Student: The target is protein Syd from Pseudoalteromonas, and the binder is a 70-residue minibinder. Here are the two starting sequences.
Target: MSISENLQRIYTEITQLAEQKTGGAPRVFHDTEWPSPCEIPNSVENKSVAWQQVAQQGSLDKLEKALETQFPQQLKEYFASFYSDNLFANYQEHNLCLLQAWSEQDFDRLQQNITGHVLMKRRLKQADTVFFATCEEDDLLLVMDLADGSIWLEYLGKAPHHKLADSMAAFLSECKGLYYVQ
Starting binder: RRRERERLEEILFALFEEDARAWLAVARPGDRRFRDEAELDEYERALRAARELNEEFHAFLQAYLAWRRR

Modelled complex:
């Protein structure tokens, strides 16, 4: 199953949970300074807005060249397939926030964060890794090792310390969507 | 020069870590439930603070990359 198909499945699970728990689409904090094509028109209520996943046409190719590296294709698909709210999910015993780009502006922000992370890894003489999810524990990240596409736990500023999966596809295939009522 | 690069990188990575921690705080699993208006206001303040740090980090990163190319 492709990266985009896994992300769509997780989103679908989230929408099903939102429908079960609230009778409607999933909702996110409404921030007028961060407009998004994901926002469903006329749905603002109590500082929240209903949202839906939207395909995007962005690419990480320019960033890949700027960092003088080769991103695994699954990383490129992960960040560039959709605009979306972050996807909350469970993987084994971990509750996660899978980071997504909310808008074109947010996609630029994610790329700057990736740049900072890679440059910091290189200064520390650590493997190039890219974070893509947060855990409940402070400073604990999920990252992809750029050398082989494997998925690891890593504390911010440290080398990866625990392998979770051989690839993003393998990792996402075991993720199950979660929905927290706003 | 080498000393200047090292100092710029110190600032850059301090800004990166502040930005990353601020953003991680607003993205944590399970923290999206707002039991009352005070929790929502606190979340909104945290989100705006994270955004301001991100803008500062972004500006410095662009300046650093431009400086490094020269």
């Amino acid at each position: 199953m492709s990266i985009s198909e896994n992300l769509q499945r997780i989103y679908t699970e989230i929408t099903q949970l939102a429908e079960q728990k609230t009778g409607g689409a999933p909702r996110v904090f409404h921030d007028t300074e961060w407009p998004s094509p994901c926002e469903i028109p006329n749905s603002v209520e109590n500082k929240s807005v209903a949202w839906q996943q939207v395909a995007q046409q962005g690419s990480l190719d320019k960033l890949e060249k700027a960092l003088e590296t080769q991103f695994p294709q699954q990383l490129k698909e992960y960040f560039a397939s959709f605009y979306s709210d972050n996807l909350f999910a469970n993987y084994q015993e971990h509750n996660l926030c899978l980071l997504q780009a909310w808008s074109e502006q947010d996609f630029d922000r994610l790329q700057q964060n990736i740049t900072g992370h890679v440059l910091m890894k290189r200064r520390l003489k650590q493997a190039d890794t890219v974070f893509f999810a947060t855990c409940e524990e402070d400073d604990l990240l999920l990252v992809m090792d750029l050398a082989d596409g494997s998925i690891w736990l890593e504390y911010l500023g440290k080398a990866p310390h625990h392998k979770l999966a051989d690839s993003m596809a393998a990792f996402l295939s075991e993720c199950k969507g979660l929905y927290y009522v706003q | 020069r080498r000393r200047e690069r090292e100092r710029l990188e110190e600032i850059l990575f301090a800004l990166f870590e502040e930005d990353a921690r601020a953003w991680l705080a607003v993205a944590r699993p399970g923290d999206r439930r707002f039991r009352d208006e005070a929790e929502l206001d606190e979340y909104e303040r945290a989100l705006r603070a994270a955004r301001e740090l991100n803008e500062e980090f972004h500006a410095f990163l662009q300046a650093y990359l431009a400086w490094r190319r020269r």
What is this target, and where does the binder sit?

Tutor: Syd is a bacterial protein, and the sequence shown may be only one domain of it. Everything we discuss, structures and outcomes alike, is computed; nothing has been measured in a laboratory. The modelled site mixes greasy and charged surface. One helix offers the target's Gln112, Gly116, Met120 and Arg123, nearby strands offer Phe29, Phe88 and Phe131, and Lys47, Asp31 and Glu33 add charge. The binder lays two helices and their connecting loop across it. A variant becomes the running best only if its predicted affinity is higher.

Student: Start with E9L/P29V/R33Q/L40T. What happens?

Tutor: Predicted affinity is far lower, so the starting design remains the running best. Before the swaps, loop residue Pro29 lies against the target's Phe88, Asn95, Leu96, Cys97, Cys135 and Glu136, and helix 2's Leu40 covers Phe29 and Lys47. Glu9 and Arg33 only graze the target's Arg123 and Val181. The model finds no dependable placement for the variant, so its new contacts can't be read. Thr40 is probably a poorer partner for Phe29, being more polar than leucine, but four swaps came together and none can be singled out.

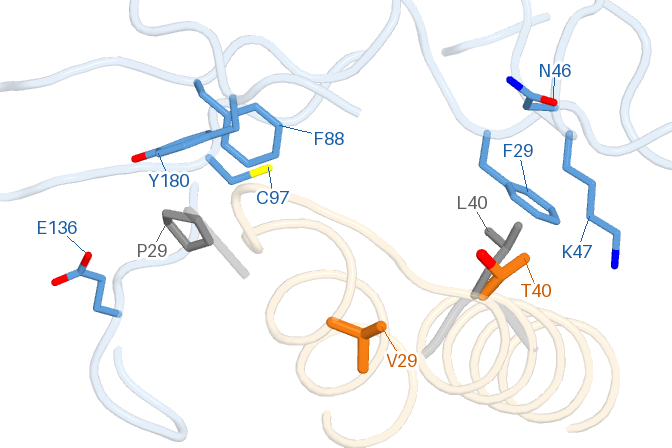
Close-up of P29V and L40T laid onto the earlier pose, with old side chains gray, new ones orange and target residues, including Phe29, Lys47 and Phe88, blue. Here and below, any dashes link polar atoms that lie close in one sampled model; a bond that most other predictions lack is treated as absent in the text.

Student: And F16T/D19Y/P29V/Y64K?

Tutor: This combination is predicted to be severely damaging. In the running best, Phe16 on helix 1 fills a pocket formed by the target's Gly116, His117, Met120, Phe131 and Leu156. Threonine is much smaller and more polar, so it likely fills that space badly. Pro29 changes too, while Asp19 and Tyr64 had only glancing contact with Asn113 and Leu119. Again the binder has no reliable modelled position, and the blame can't be divided.

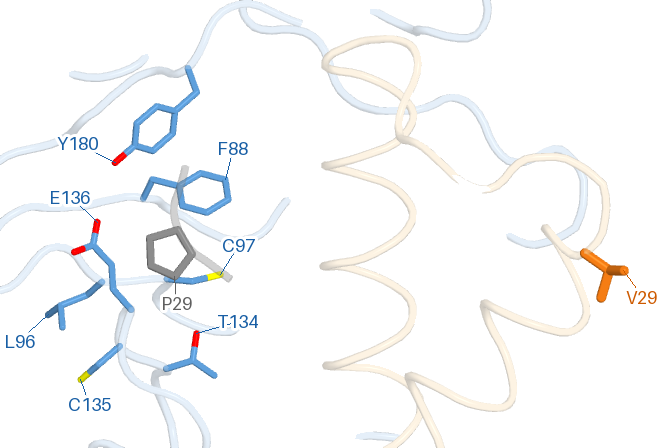
Close-up of P29V laid onto the earlier pose, near the target's Phe88, Leu96, Cys97 and Tyr180.

Student: Now a single swap on helix 2, F57D.

Tutor: Predicted affinity is far lower, and this time one residue accounts for it. Phe57 rests on the target's Gln112. Aspartate replaces a broad aromatic ring with a small, charged group, which probably gives up most of that packing. The model no longer places the binder with confidence, so what Asp57 touches is unknown.

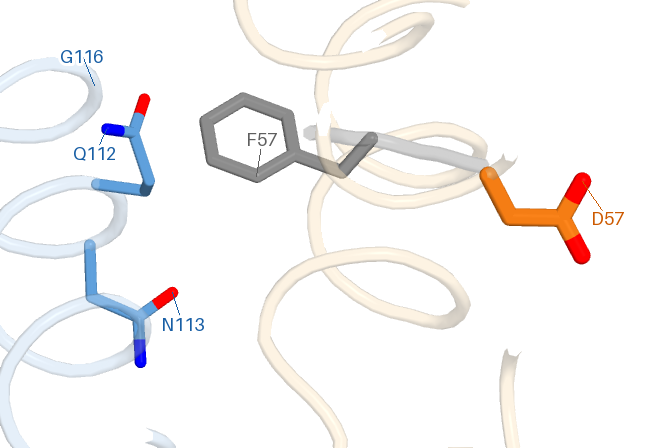
Close-up of F57D laid onto the earlier pose, near the target's Gln112, Asn113 and Gly116.

Student: What about F57H, which keeps a ring at that position?

Tutor: It is predicted to be damaging, though less so than aspartate. His57 only brushes the target's Gln112; its ring is smaller and more polar than phenylalanine's, which may explain the weaker packing. Elsewhere, Glu17 loses Met120, Pro29 loses Phe88 and His58 loses its packing on Gln112. New contacts from Glu9 and Leu12 to Leu119, and a hydrogen bond from Ala27's backbone to Thr134, don't make up for it.

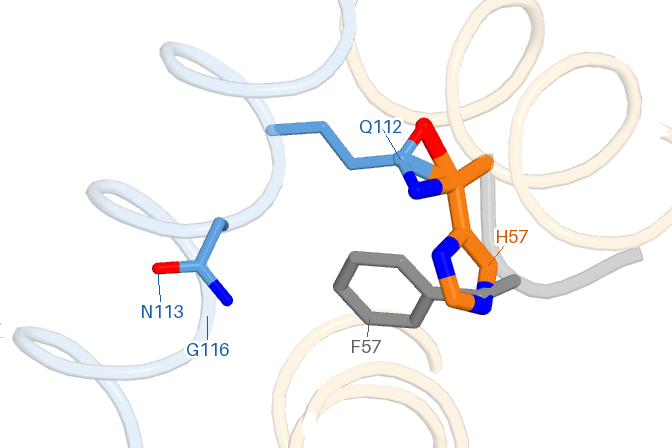
Close-up of F57H beside the target's Gln112, Asn113 and Gly116.

Student: Next is E6D, near the start of helix 1.

Tutor: It is tolerated, with predicted affinity essentially unchanged, so the running best stays. Glu6 barely reaches the target's Arg123, and neither does Asp6 do more. The two side chains carry the same charge and differ little in size, which fits the flat result. Small shifts elsewhere, such as Glu9 gaining Arg123 and Phe57 losing Gln112, bring no clear net change.

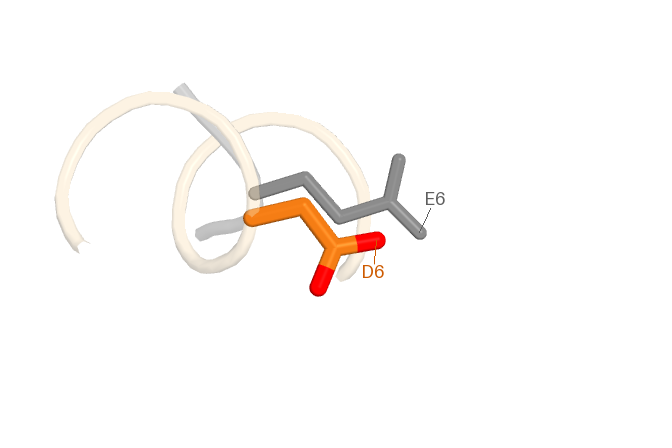
Close-up of E6D, where no target residue is close enough to be drawn.

Student: How does E9Q/A20S/L40M/R51F do?

Tutor: Predicted affinity is far lower. Three of these positions make real contacts beforehand: Ala20 with the target's Leu156, Leu40 with Phe29 and Lys47, and Arg51 with Trp34 plus a salt bridge to Asp31. R51F removes the positive charge that pairs with Asp31, a likely cost. The variant's pose isn't trustworthy, however, and the swaps can't be separated.

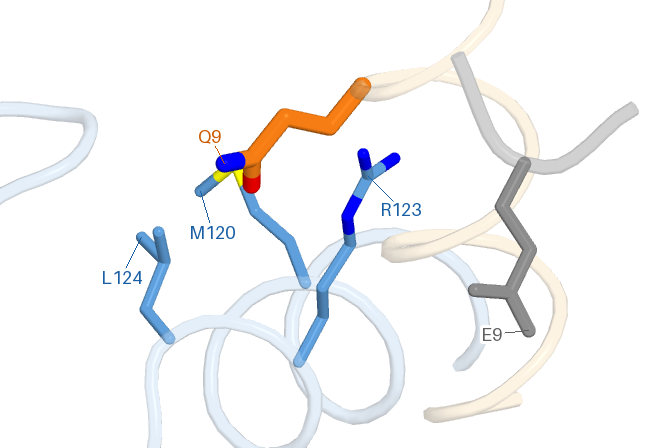
Close-up of E9Q laid onto the earlier pose, near the target's Met120, Arg123 and Leu124.

Student: Then P29A/G30I/R32G/A46L, mostly in the loop?

Tutor: This one is predicted to be heavily damaging. Pro29 has its wide set of contacts around the target's Phe88 and Cys97, and Arg32 also lies on Phe88. Gly30 just touches Tyr180, and Ala46 has no steady contact. Alanine is smaller than proline and may cover less of that patch. With no confident placement and four swaps at once, we can't tell which one matters.

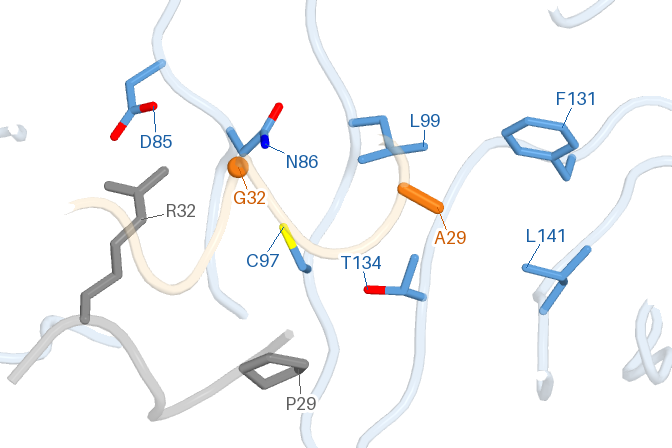
Close-up of P29A and R32G laid onto the earlier pose, near the target's Asn86, Cys97, Leu99 and Phe131.

Student: Back to helix 1, with F16M alone.

Tutor: Predicted affinity is lower. Met16 still meets the target's Gly116, His117 and Met120, but it loses Phe131 and Leu156. Methionine is greasy yet lacks the aromatic ring, so it probably fills the pocket less completely. Glu9 gains Arg123 and His58 gains a hydrogen bond to Asn113, without rescuing the result.

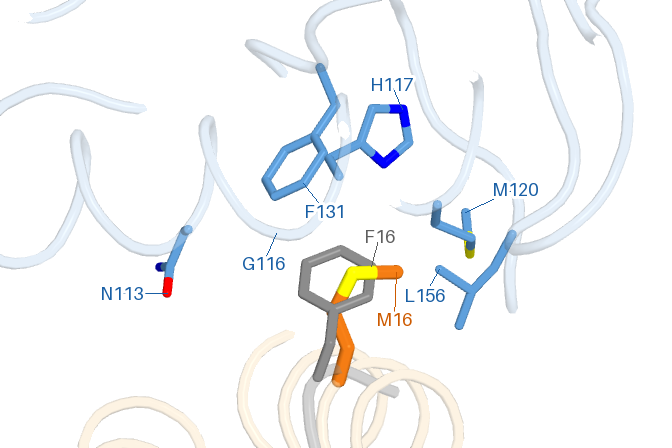
Close-up of F16M among the target's Gly116, His117, Met120, Phe131 and Leu156.

Student: Would F16L behave differently?

Tutor: No, it is also predicted to be damaging. Leu16 keeps only the target's Gly116 and Met120, dropping His117, Phe131 and Leu156. Leucine is smaller than phenylalanine, which agrees with the shorter contact list. Glu17 also loses Met120, while Glu9 picks up Arg123.

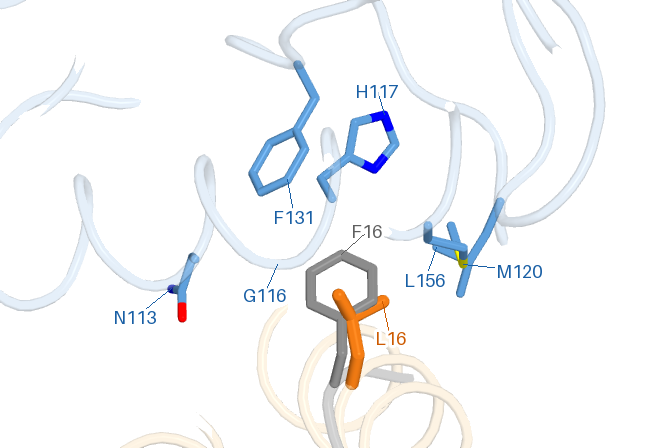
Close-up of F16L among the target's Gly116, His117, Met120, Phe131 and Leu156.

Student: Try L61T, toward the end of helix 2.

Tutor: Lower predicted affinity again. Oddly, Thr61 touches the same target residues as Leu61 did, Gln112 and Thr115, and the variant even gains a salt bridge from Glu10 to Arg123. The contact list therefore doesn't explain the loss. Threonine's smaller, more polar side chain may simply bury less greasy surface.

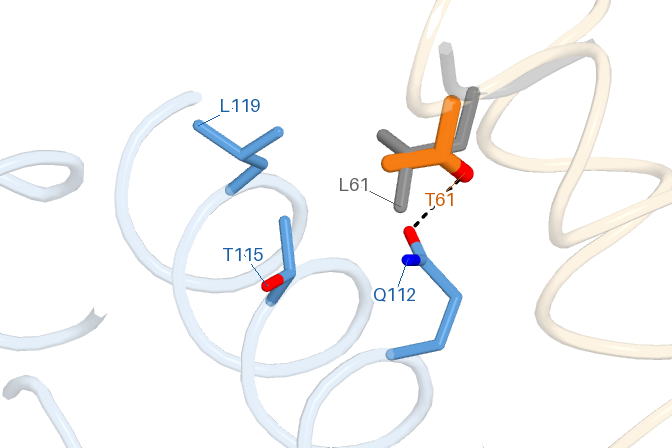
Close-up of L61T beside the target's Gln112, Thr115 and Leu119.

Student: And L47R, which puts a charge on helix 2?

Tutor: Predicted affinity is about the same, so the swap isn't carried forward. Leu47 packs on the target's Phe29. Arg47 keeps that contact and adds a salt bridge to the target's Asp31, a sensible pairing of opposite charges. Trp23 also gains Leu99 and Phe131, but Phe57 loses Gln112; perhaps gains and losses roughly cancel.

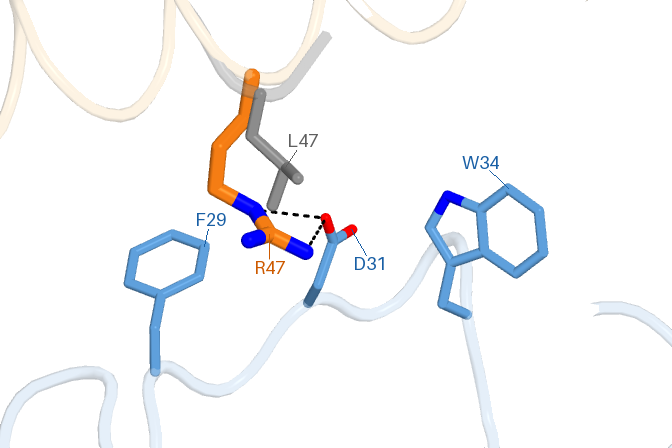
Close-up of L47R near the target's Phe29, Asp31 and Trp34.

Student: What does F13L do on helix 1?

Tutor: It is predicted to be damaging. Phe13 spans the target's Leu119, Met120 and Arg123, whereas Leu13 holds only Met120. The smaller, non-aromatic side chain likely can't cover the same area. Glu9 now reaches Arg123 and Phe57 reaches Gly116, yet the outcome is still worse.

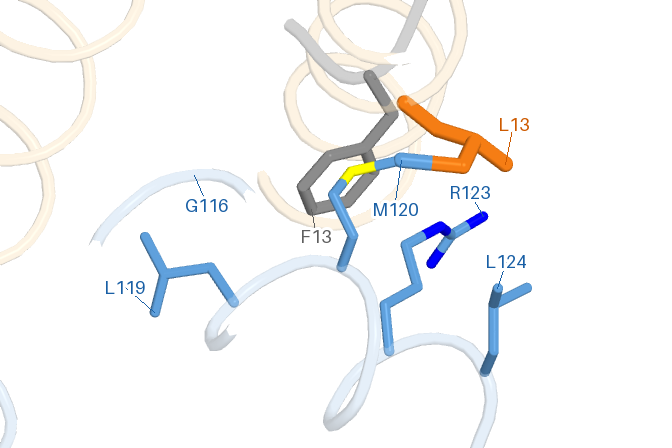
Close-up of F13L near the target's Leu119, Met120 and Arg123.

Student: Now R32G by itself, in the loop.

Tutor: Predicted affinity is higher, and this variant becomes the running best, so Gly32 is carried forward. Arg32 packed on the target's Phe88; Gly32 only skims Val28, Phe29, Lys47 and Ser48. Removing the bulky side chain may let the loop sit closer. The binder's Asp31 now packs on the target's Arg27, and its backbone hydrogen-bonds to Ser48. Those gains come despite losing Arg28's salt bridge to Asp138.

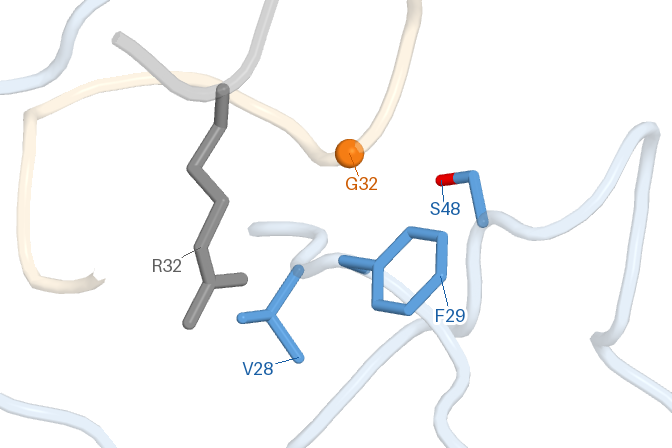
Close-up of R32G, with the old binder laid onto the new pose, near the target's Val28, Phe29 and Ser48.

Student: With Gly32 in place, what about Y43L?

Tutor: Predicted affinity is far lower, and the running best stays. Tyr43, on helix 2, packs on the target's Phe29. Leucine is greasy but has no aromatic ring to set against that phenylalanine, a plausible reason for the drop. The model gives no dependable pose, so Leu43's own contacts remain unknown.

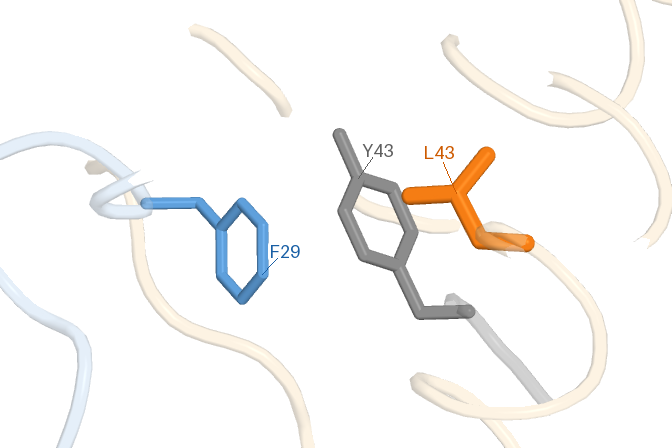
Close-up of Y43L laid onto the earlier pose, near the target's Phe29.

Student: Let's revisit L47R, now alongside Gly32.

Tutor: Here it is predicted to be advantageous, and Arg47 joins Gly32 in the running best. As before, arginine keeps the target's Phe29 and forms a salt bridge with the target's Asp31, where leucine offered only packing. The opposite charges suit each other, but that was equally true in the earlier background, where the swap was neutral. The contacts don't show why it helps now, particularly as the binder's Asp31 loses Val181 and Arg35 loses Gln182.

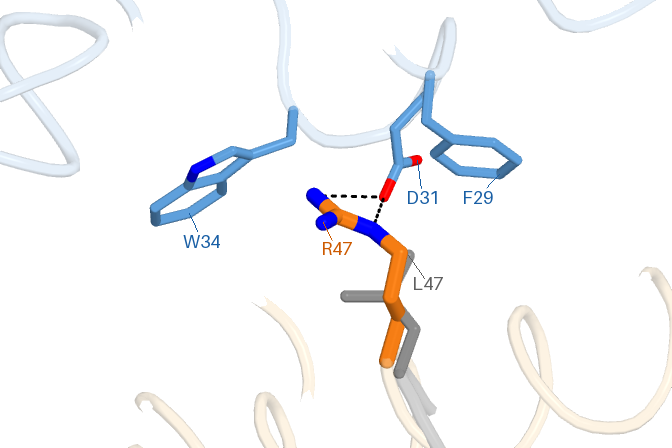
Close-up of L47R in the Gly32 background, near the target's Phe29, Asp31 and Trp34.

Student: Next, F34M at the end of the loop.

Tutor: That is predicted to be severely damaging. Phe34 packs on the target's Phe29, while Met34 merely grazes Gln182. Losing an aromatic partner for Phe29 is the likeliest reason. The binder's Asp31 also loses both Arg27 and its backbone hydrogen bond to Ser48. Pro29 gains Asn95, Leu96 and Cys135, but that doesn't offset the damage.

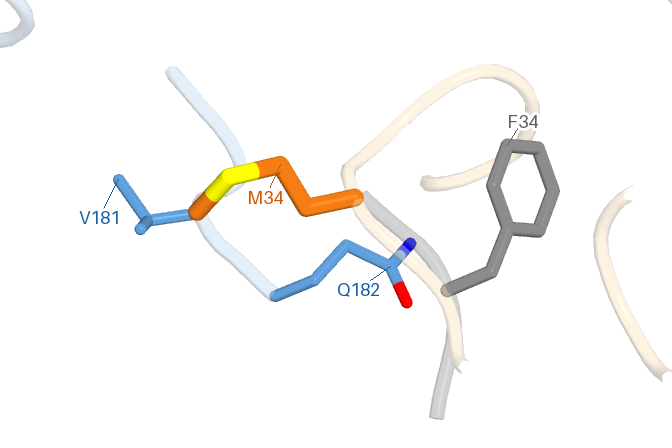
Close-up of F34M, with the old binder laid onto the new pose, near the target's Val181 and Gln182.

Student: And E6R/E10D/E56R/H58S, all together?

Tutor: Predicted affinity is higher, and all four swaps enter the running best. Asp10 forms a salt bridge with the target's Arg123, which Glu10 barely touched; that opposite-charge pairing may help. Arg6 packs on Arg123 despite its like charge. Ser58 keeps His58's hydrogen bond to Gln112 but not its packing, and residue 56 has no steady contact before or after. No single swap can claim the credit.

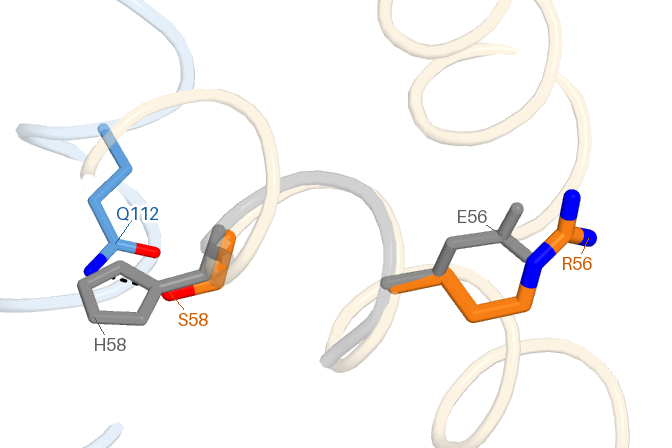
Close-up of H58S and E56R, with the target's Gln112.

Student: Which design finishes as the overall best?

Tutor: This last one. It carries E6R, E10D, R32G, L47R, E56R and H58S, and its predicted affinity is far higher than the starting design's.
Final binder: RRRERRRLEDILFALFEEDARAWLAVARPGDGRFRDEAELDEYERARRAARELNERFSAFLQAYLAWRRR

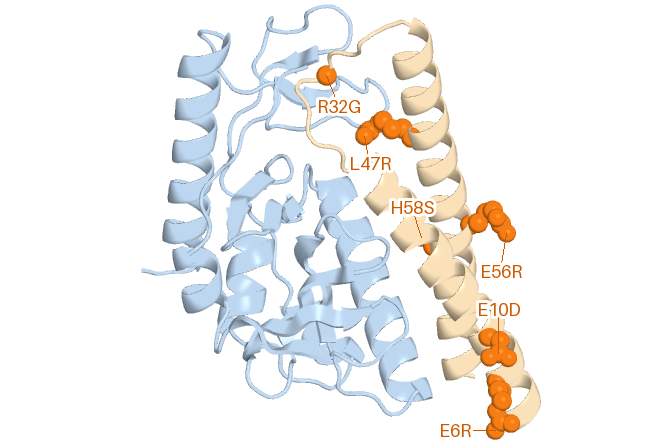
The whole final complex, with the target pale blue, the binder pale orange and the changed side chains as orange spheres.

Student: So what does this target want from a binder?

Tutor: The predictions favor large aromatics at the core. Keep phenylalanine at 13 and 16, facing the target's Met120 and its neighbors; at 57, over Gln112; and at 34, with tyrosine at 43, against Phe29. Every single swap tried at these five positions lowers predicted affinity. Position 61 favors leucine over threonine.

Around that core, charges should match. Arg47 suits the target's Asp31, though its benefit appears only with Gly32 present. Acidic residues near Arg123 look sensible, but Asp10 was tested only within a group. Arg51 pairs with Asp31 and Glu33 in the final model, and its replacement was likewise never isolated.

In the loop, glycine at 32 is favored over arginine. Pro29 has broad contacts and is best left alone, with the caution that it changed only in losing combinations. Above all, avoid shrinking the aromatics or putting small polar or charged groups in their place.